# Remodelling a Nanobody Interface on a Putative Pre-16S rRNA Nuclease

The target is the putative pre-16S rRNA nuclease, a bacterial protein.

Target sequence: MTLFYGRILGIDYGSKRIGVAVSDPLKIISQGVGTLENDDRTFDRLKKIITEREIDLIVVGMPYTDDGGKGKKALEVDAFIESLIRTTDVGIVTWDESFSSVNAQRSFIDGGMKKKQRRQKQRVDEMAARLMLQDYLDHRPGG

Starting nanobody sequence: DVQLVESGGGLVQPGGSLRLSCAASESDFRYNAMAWYRQGPGEQRELVAVIRGSGKTDYADSVKGRFTISRDNAKNMVYLLMSNLRPEDTAVYYCNRYEGGPWGQGTQVTVSS

The structures described here are computational models, and the direction of each change in binding is likewise a prediction that no measurement has confirmed.

## The CDR3 tip and the CDR1 loop

The first design combines Glu99→Leu/Gly100→Pro, both in CDR3. In the starting nanobody, Glu99 packs on the target's Lys27 and Leu57, forms a salt bridge with Arg140, and hydrogen-bonds through its backbone to Tyr136. It also lies close to Asp56, which carries the same negative charge. Gly100 makes only slight contact with Tyr136, Arg140 and Pro141. The double mutant ranks lower than the starting nanobody, which remains the working design. Leu99 keeps the backbone hydrogen bond and adds packing on Ile8, while Pro100 packs on Pro141. The likely cost is the salt bridge, since leucine has no charge to offer Arg140. Leu47, in the framework, also loses its packing on Phe4.

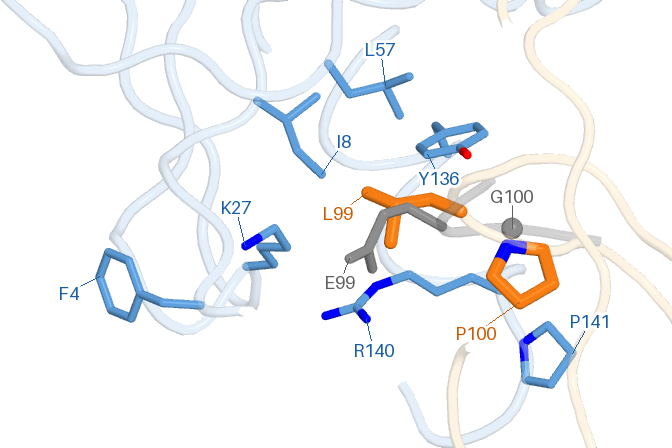
Close-up of Glu99→Leu/Gly100→Pro, with the old side chains in gray, the new ones in orange, and the target's Phe4, Ile8, Lys27, Leu57, Tyr136, Arg140 and Pro141 in blue. Throughout, dashed lines are the polar contacts of just the one model drawn; the text counts only contacts that most of the models share.

The next design pairs Asp28→Asn in CDR1 with Glu99→Gly in CDR3. Asp28 hydrogen-bonds to the target's Tyr64 and forms a salt bridge with Lys70, but sits near the like-charged Asp78. Glu99 has the contacts already described. This design is predicted to bind far better, and both mutations enter the working design. Asn28 hydrogen-bonds to Tyr64, Lys70 and Thr94 and packs on Thr94; Gly99 keeps only a backbone hydrogen bond, now to Arg140. The gain probably owes something to removing negative charge near Asp78 and Asp56, although the two mutations cannot be separated.

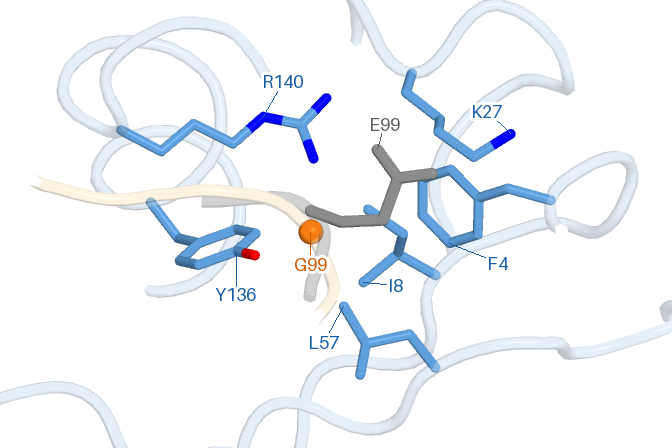
Close-up of Glu99→Gly, with the target's Phe4, Ile8, Lys27, Leu57, Tyr136 and Arg140.

Ser27→Ala/Asn32→Thr changes two more CDR1 residues. Ser27 grazes Tyr64 of the target, whereas Asn32 packs on Val93 and its side chain hydrogen-bonds to the backbone of Thr94. The predicted effect is positive, and the pair is carried forward. Ala27 has no steady contact with the target, and Thr32 only brushes Ile92 and Val93, so the mutated residues' own contacts do not explain the improvement. Contacts gained nearby may contribute: Tyr31 packs on Thr94, Ser54 hydrogen-bonds to Asp89, and the backbone of Leu47 pairs with that of Met1.

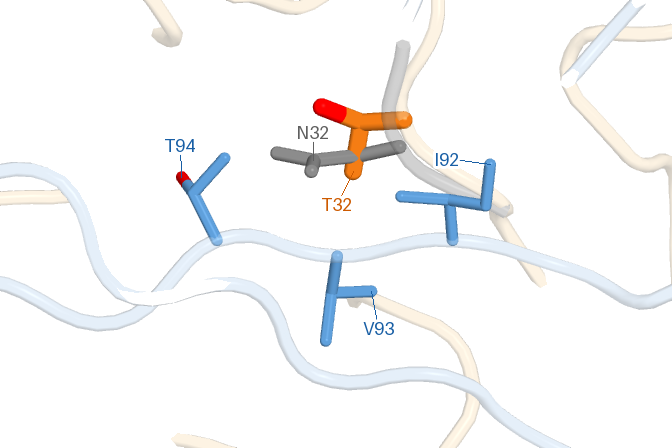
Close-up of Asn32→Thr, with the target's Ile92, Val93 and Thr94.

## Ala33, CDR2 and Arg97

The next design joins Ala33→Thr in CDR1 to Asp58→Gly in CDR2. Ala33 packs on the target's Gly91 and shares a backbone-to-backbone hydrogen bond with Ile92; Asp58 packs on Phe4. Predicted affinity is much lower than that of the working design, which is left unchanged. Thr33 keeps the backbone pairing and adds a side-chain hydrogen bond to the backbone of Ile92, but Gly58 hardly reaches Leu3. The whole pose shifts, and Asn28 loses its hydrogen bonds to Tyr64 and Thr94. Threonine's extra bulk at position 33 may disturb the fit, though the loss of Asp58's side chain could matter as well.

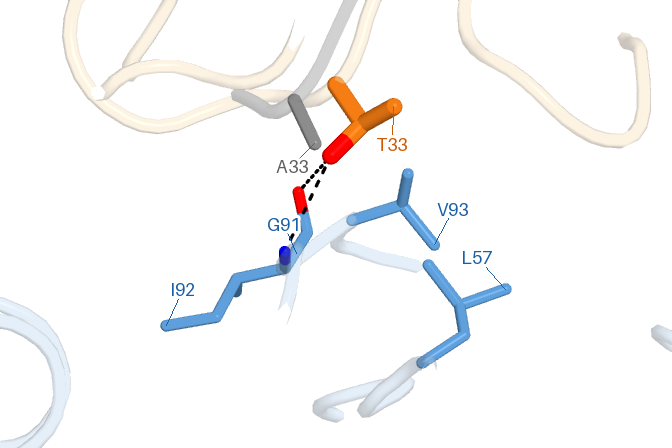
Close-up of Ala33→Thr, with the target's Leu57, Gly91, Ile92 and Val93.

Gly53→Ile/Gly101→Met places larger hydrophobic side chains in CDR2 and CDR3. Both glycines lie at the margin of the contact, Gly53 near the target's Ile85 and Gly101 near Pro141. The design ranks far lower, and neither mutation is kept. The model gives no trustworthy placement of the mutant on the target, so its new contacts cannot be read. A plausible reason is that side chains of this size do not fit where glycine sat.

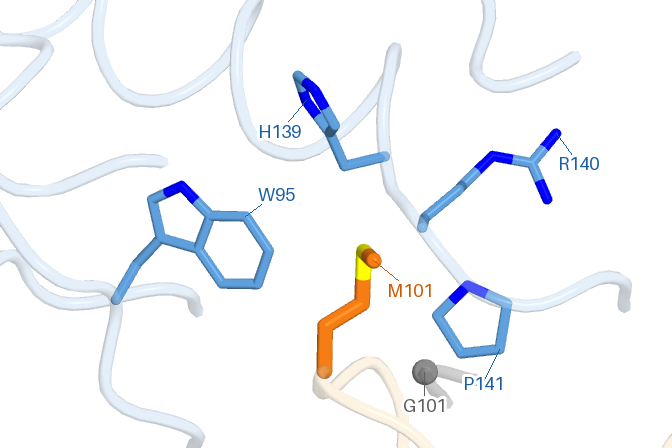
Close-up of Gly101→Met, with the target's Trp95, His139, Arg140 and Pro141.

Val50→Met/Arg97→Lys follows. Val50, in CDR2, packs on the target's Phe4. Arg97, in CDR3, packs on Val93, and its side chain hydrogen-bonds to the backbone of Thr94. The pair is predicted to destabilize the complex strongly, so the working design stands. Met50 still packs on Phe4, and Lys97 keeps the hydrogen bond but not the packing on Val93. Framework contacts also go: Tyr37 no longer reaches Thr2, nor does Leu47 pair with Met1. Methionine's greater length may be what upsets this region, but the contacts do not settle which mutation is responsible.

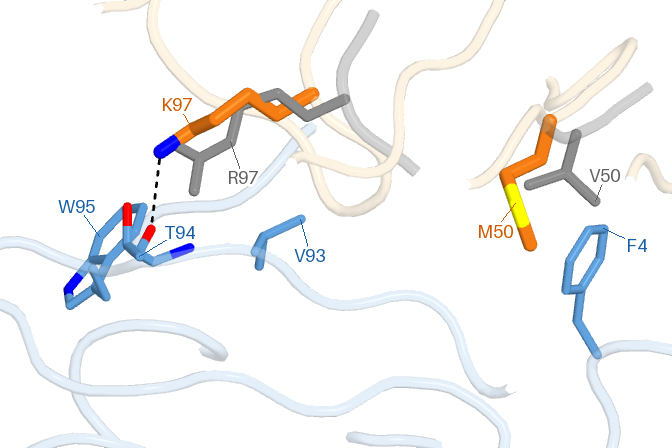
Close-up of Val50→Met/Arg97→Lys, with the target's Phe4, Val93, Thr94 and Trp95.

Ala33→Pro/Arg97→Gly returns to two of these positions. Ala33 still packs on Gly91 and pairs with the backbone of Ile92, and Arg97 still holds Val93 and the backbone of Thr94. Predicted binding is much worse, and the mutations are dropped. No reliable pose emerges from which to read new contacts. Chemistry suggests a cause at each site: proline lacks the backbone hydrogen that a residue in a peptide chain normally has for such bonding, and glycine has no side chain to replace arginine's.

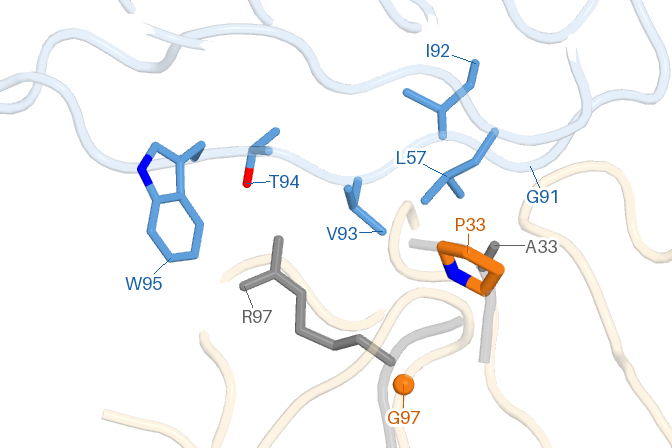
Close-up of Ala33→Pro/Arg97→Gly, with the target's Leu57, Gly91, Ile92, Val93, Thr94 and Trp95.

Arg52→Lys/Lys56→Asp alters the charged residues of CDR2. Arg52 forms a salt bridge with the target's Asp56 and packs on Val90 and Gly91; the binder's Lys56 packs on the target's Asp89. Compared with the working design, which is retained, this one has a strongly negative predicted effect. Its placement is too uncertain to list contacts. The charge reversal at binder position 56 is a likely contributor, because it would set an aspartate near the target's Asp89. Arg52→Lys preserves the charge, and its share of the loss is unknown.

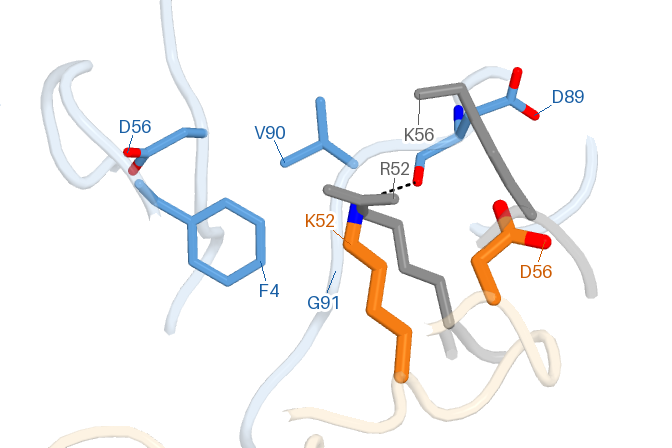
Close-up of Arg52→Lys/Lys56→Asp, with the target's Phe4, Asp56, Asp89, Val90 and Gly91.

## Tyr98, the CDR3 glycines and the CDR1 contacts

Tyr98→Asp/Gly99→Asp introduces two acids into CDR3. Tyr98 packs on the target's Leu3 and Asp56, and its side chain hydrogen-bonds to Asp56 and to the backbone of Phe4. Gly99 makes only loose contact with its surroundings, which include Leu57, Tyr136 and Arg140. The design ranks far below the working one and is not adopted. Asp98 scarcely meets Leu57, while Asp99 packs on Val93 and Tyr136 and hydrogen-bonds to Tyr136. Replacing an aromatic residue with an acid near the target's Asp56 probably costs both packing and favorable electrostatics.

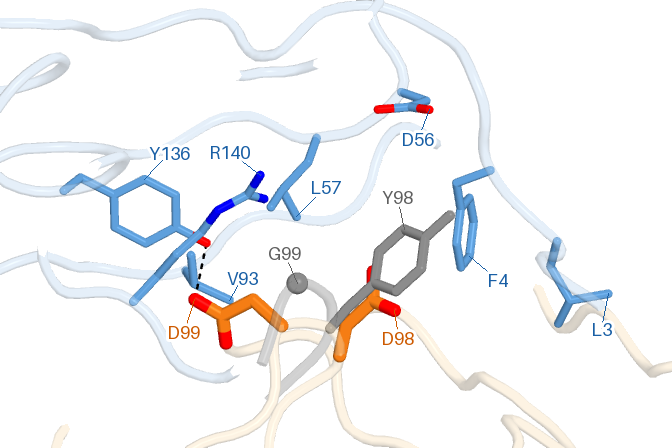
Close-up of Tyr98→Asp/Gly99→Asp, with the target's Leu3, Phe4, Asp56, Leu57, Val93, Tyr136 and Arg140.

In Gly99→Gln/Gly101→Tyr, two lightly engaged glycines receive long side chains. Gly99 touches its neighbours only loosely, and Gly101 skims the target's Pro141. The complex is predicted to be much less stable, and the working design does not change. Yet the new side chains find many partners: Gln99 packs on Lys27 and Leu57 and hydrogen-bonds to Asp56 and Arg140, and Tyr101 packs on His139, Arg140 and Pro141. These local gains do not explain the result. Accommodating the larger groups may disturb the framework contacts, since Tyr37 loses Thr2 and Leu47 loses its pairing with Met1.

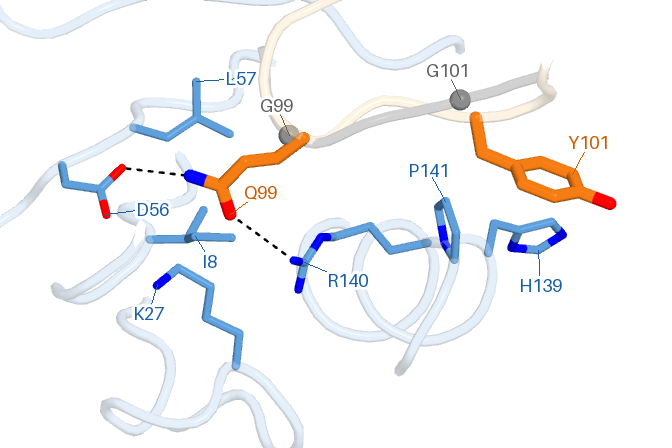
Close-up of Gly99→Gln/Gly101→Tyr, with the target's Ile8, Lys27, Asp56, Leu57, His139, Arg140 and Pro141.

Tyr31→Phe/Ala33→Leu alters CDR1. Tyr31 hydrogen-bonds to the target's Asp78 and packs on Ile81, Ile85 and Thr94, while Ala33 rests against Gly91 and pairs with the backbone of Ile92. Predicted affinity falls steeply, and both mutations are discarded. With no dependable pose, the new contacts remain unknown. Phenylalanine lacks the hydroxyl needed for a side-chain hydrogen bond to Asp78, and leucine is considerably larger than alanine; either change could contribute.

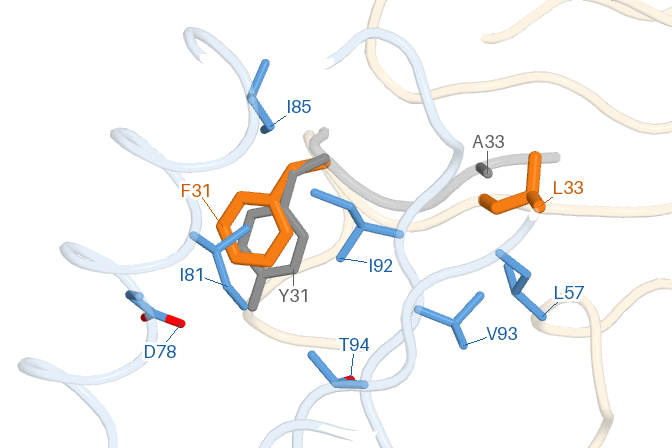
Close-up of Tyr31→Phe/Ala33→Leu, with the target's Leu57, Asp78, Ile81, Ile85, Ile92, Val93 and Thr94.

Asn28→Asp/Pro102→Phe restores the original CDR1 acid and alters the end of CDR3. Asn28 hydrogen-bonds to the target's Tyr64, Lys70 and Thr94; Pro102 only grazes Pro141. This design is predicted to bind worse than the working design, which keeps Asn28 and Pro102. Asp28 regains the salt bridge with Lys70 and the hydrogen bond to Tyr64, but loses Thr94 and again faces the like charge of Asp78. That repulsion is a reasonable explanation, while Phe102 touches Pro141 as lightly as proline did.

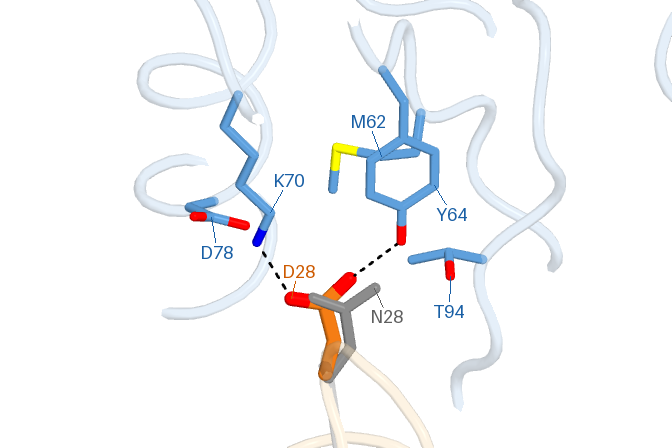
Close-up of Asn28→Asp, with the target's Met62, Tyr64, Lys70, Asp78 and Thr94.

Val50→Ile/Gly100→Leu adds hydrophobic bulk in CDR2 and CDR3. Val50 packs on the target's Phe4, and Gly100 lightly touches Thr2 and Pro141. The design ranks far lower, leaving the working design in place. Ile50 gives up Phe4 for a faint contact with Leu3, whereas Leu100 packs on Val93, Trp95 and Tyr136. The added packing evidently does not compensate in the prediction, perhaps because the larger side chains disturb a close fit.

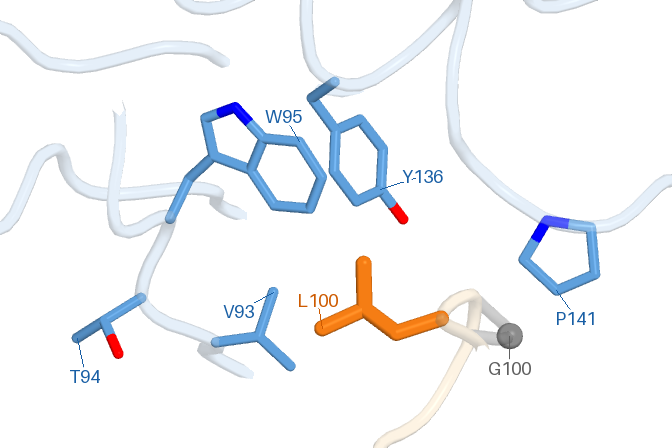
Close-up of Gly100→Leu, with the target's Val93, Thr94, Trp95, Tyr136 and Pro141.

## Arg97, CDR2 and the remaining loop positions

Tyr59→Phe/Arg97→Lys tests a second partner for the lysine at position 97. Tyr59, in CDR2, barely meets the target's Phe4, and Arg97 packs on Val93 and hydrogen-bonds to the backbone of Thr94. The predicted effect is essentially neutral, and the working design retains Tyr59 and Arg97. Phe59 touches Phe4 just as lightly, and Lys97 preserves both of arginine's contacts. The shared positive charge and long side chain probably make this exchange tolerable.

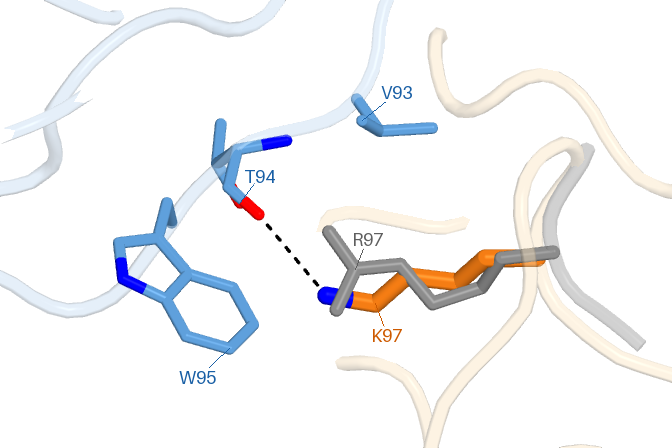
Close-up of Arg97→Lys, with the target's Val93, Thr94 and Trp95.

Tyr98→Ile/Gly100→Ala modifies CDR3 again. Tyr98 packs on Leu3 and Asp56 of the target and hydrogen-bonds to Asp56 and the backbone of Phe4; Gly100 has only faint contact with Thr2 and Pro141. The pair is predicted to bind much worse and is not carried forward. The modelled pose is too doubtful to show what replaces the old contacts. Isoleucine is hydrophobic but cannot form side-chain hydrogen bonds, a probable part of the loss.

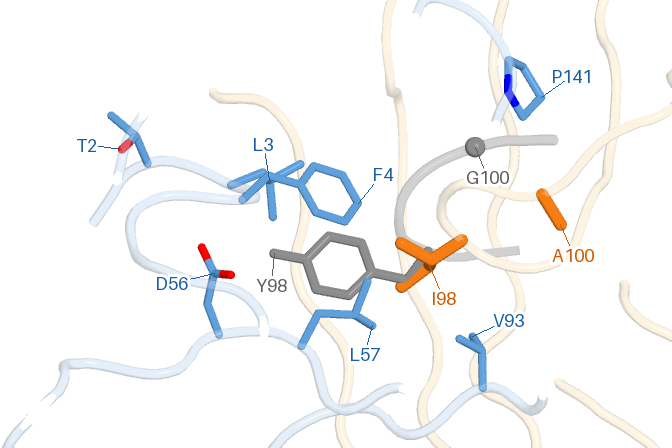
Close-up of Tyr98→Ile/Gly100→Ala, with the target's Thr2, Leu3, Phe4, Asp56, Leu57, Val93 and Pro141.

Thr32→Tyr/Gly99→Ile enlarges one residue in CDR1 and one in CDR3. Thr32 lightly touches the target's Ile92 and Val93, and Gly99 lies loosely among residues that include Leu3, Leu57 and Tyr136. Predicted affinity is much lower, so neither mutation is retained. The new contacts cannot be assigned with confidence. Both replacements are much bulkier, and crowding is a plausible cause.

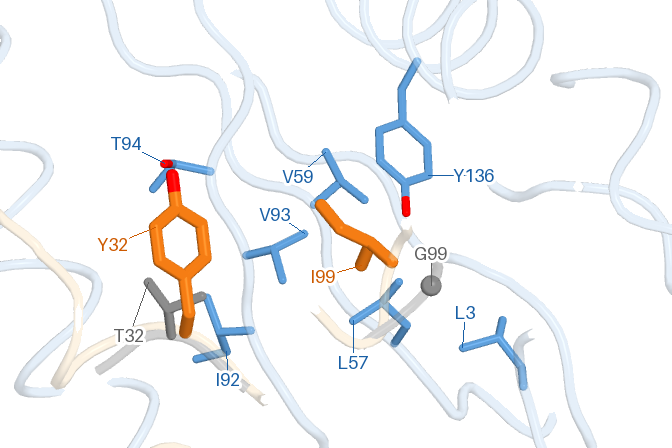
Close-up of Thr32→Tyr/Gly99→Ile, with the variant laid onto the earlier design's pose and the target's Leu3, Leu57, Val59, Ile92, Val93, Thr94 and Tyr136.

Gly53→Asp/Ser54→Gly exchanges neighbours in CDR2. Gly53 barely touches the target's Ile85, while Ser54 packs on Asp89 and hydrogen-bonds to it. The predicted effect is strongly negative, and the working design keeps Gly53 and Ser54. Again, no credible pose reveals the new contacts. Glycine has no side chain with which to replace serine's hydrogen bond, and an added acid close to Asp89 may be unfavorable.

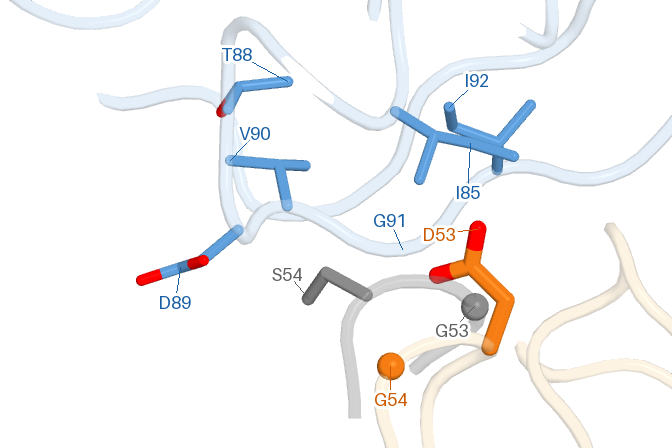
Close-up of Gly53→Asp/Ser54→Gly, with the target's Ile85, Thr88, Asp89, Val90, Gly91 and Ile92.

## The complete interface

The best design overall is therefore the one carrying Ser27→Ala, Asp28→Asn, Asn32→Thr and Glu99→Gly, and it is predicted to bind far better than the starting nanobody.

Final nanobody sequence: DVQLVESGGGLVQPGGSLRLSCAASEANFRYTAMAWYRQGPGEQRELVAVIRGSGKTDYADSVKGRFTISRDNAKNMVYLLMSNLRPEDTAVYYCNRYGGGPWGQGTQVTVSS

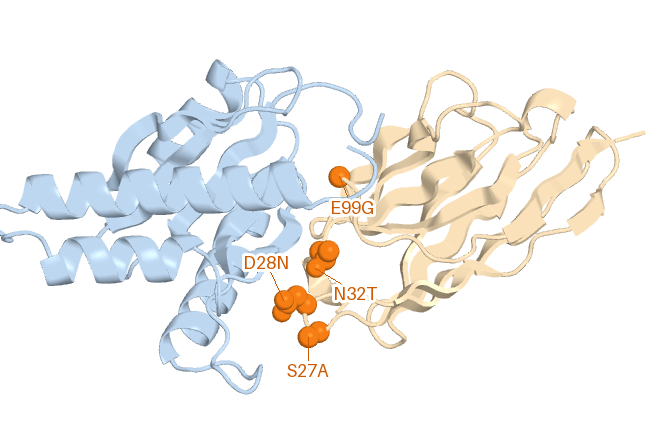
The whole final complex, with the target in pale blue, the binder in pale orange, and the side chains that differ from the start shown as orange spheres.

## What this target asks of a binder

In CDR1, the predictions favor a neutral, hydrogen-bonding asparagine at position 28, facing Tyr64, Lys70 and Thr94, over an acid near Asp78. Tyr31 offers both an aromatic ring and a hydroxyl for Asp78. Position 33 appears to need a small residue that preserves the backbone pairing with Ile92: threonine, proline and leucine all accompany large predicted losses. Threonine is favored at 32, although its benefit arrives together with Ala27.

In CDR2, the favored pattern is Val50 against Phe4, Arg52 with Asp56, and Ser54 and Lys56 beside Asp89. New acids near Asp89 are best avoided. In CDR3, position 97 seems to want a long, positively charged side chain; lysine can stand in for arginine in one pairing, but not in the one with Met50. Tyr98 supplies packing and hydrogen bonds that neither aspartate nor isoleucine is predicted to replace.

The glycines at 53, 99, 100 and 101 are best left small, since every larger residue tried there accompanies a predicted loss relative to glycine, even where it gains contacts. Because all these mutations were made in pairs, the blame at any single position remains provisional. The broad lesson is to match the target's acids with positive or neutral polar groups, keep the backbone pairing intact, and not to mistake additional contacts for better predicted binding.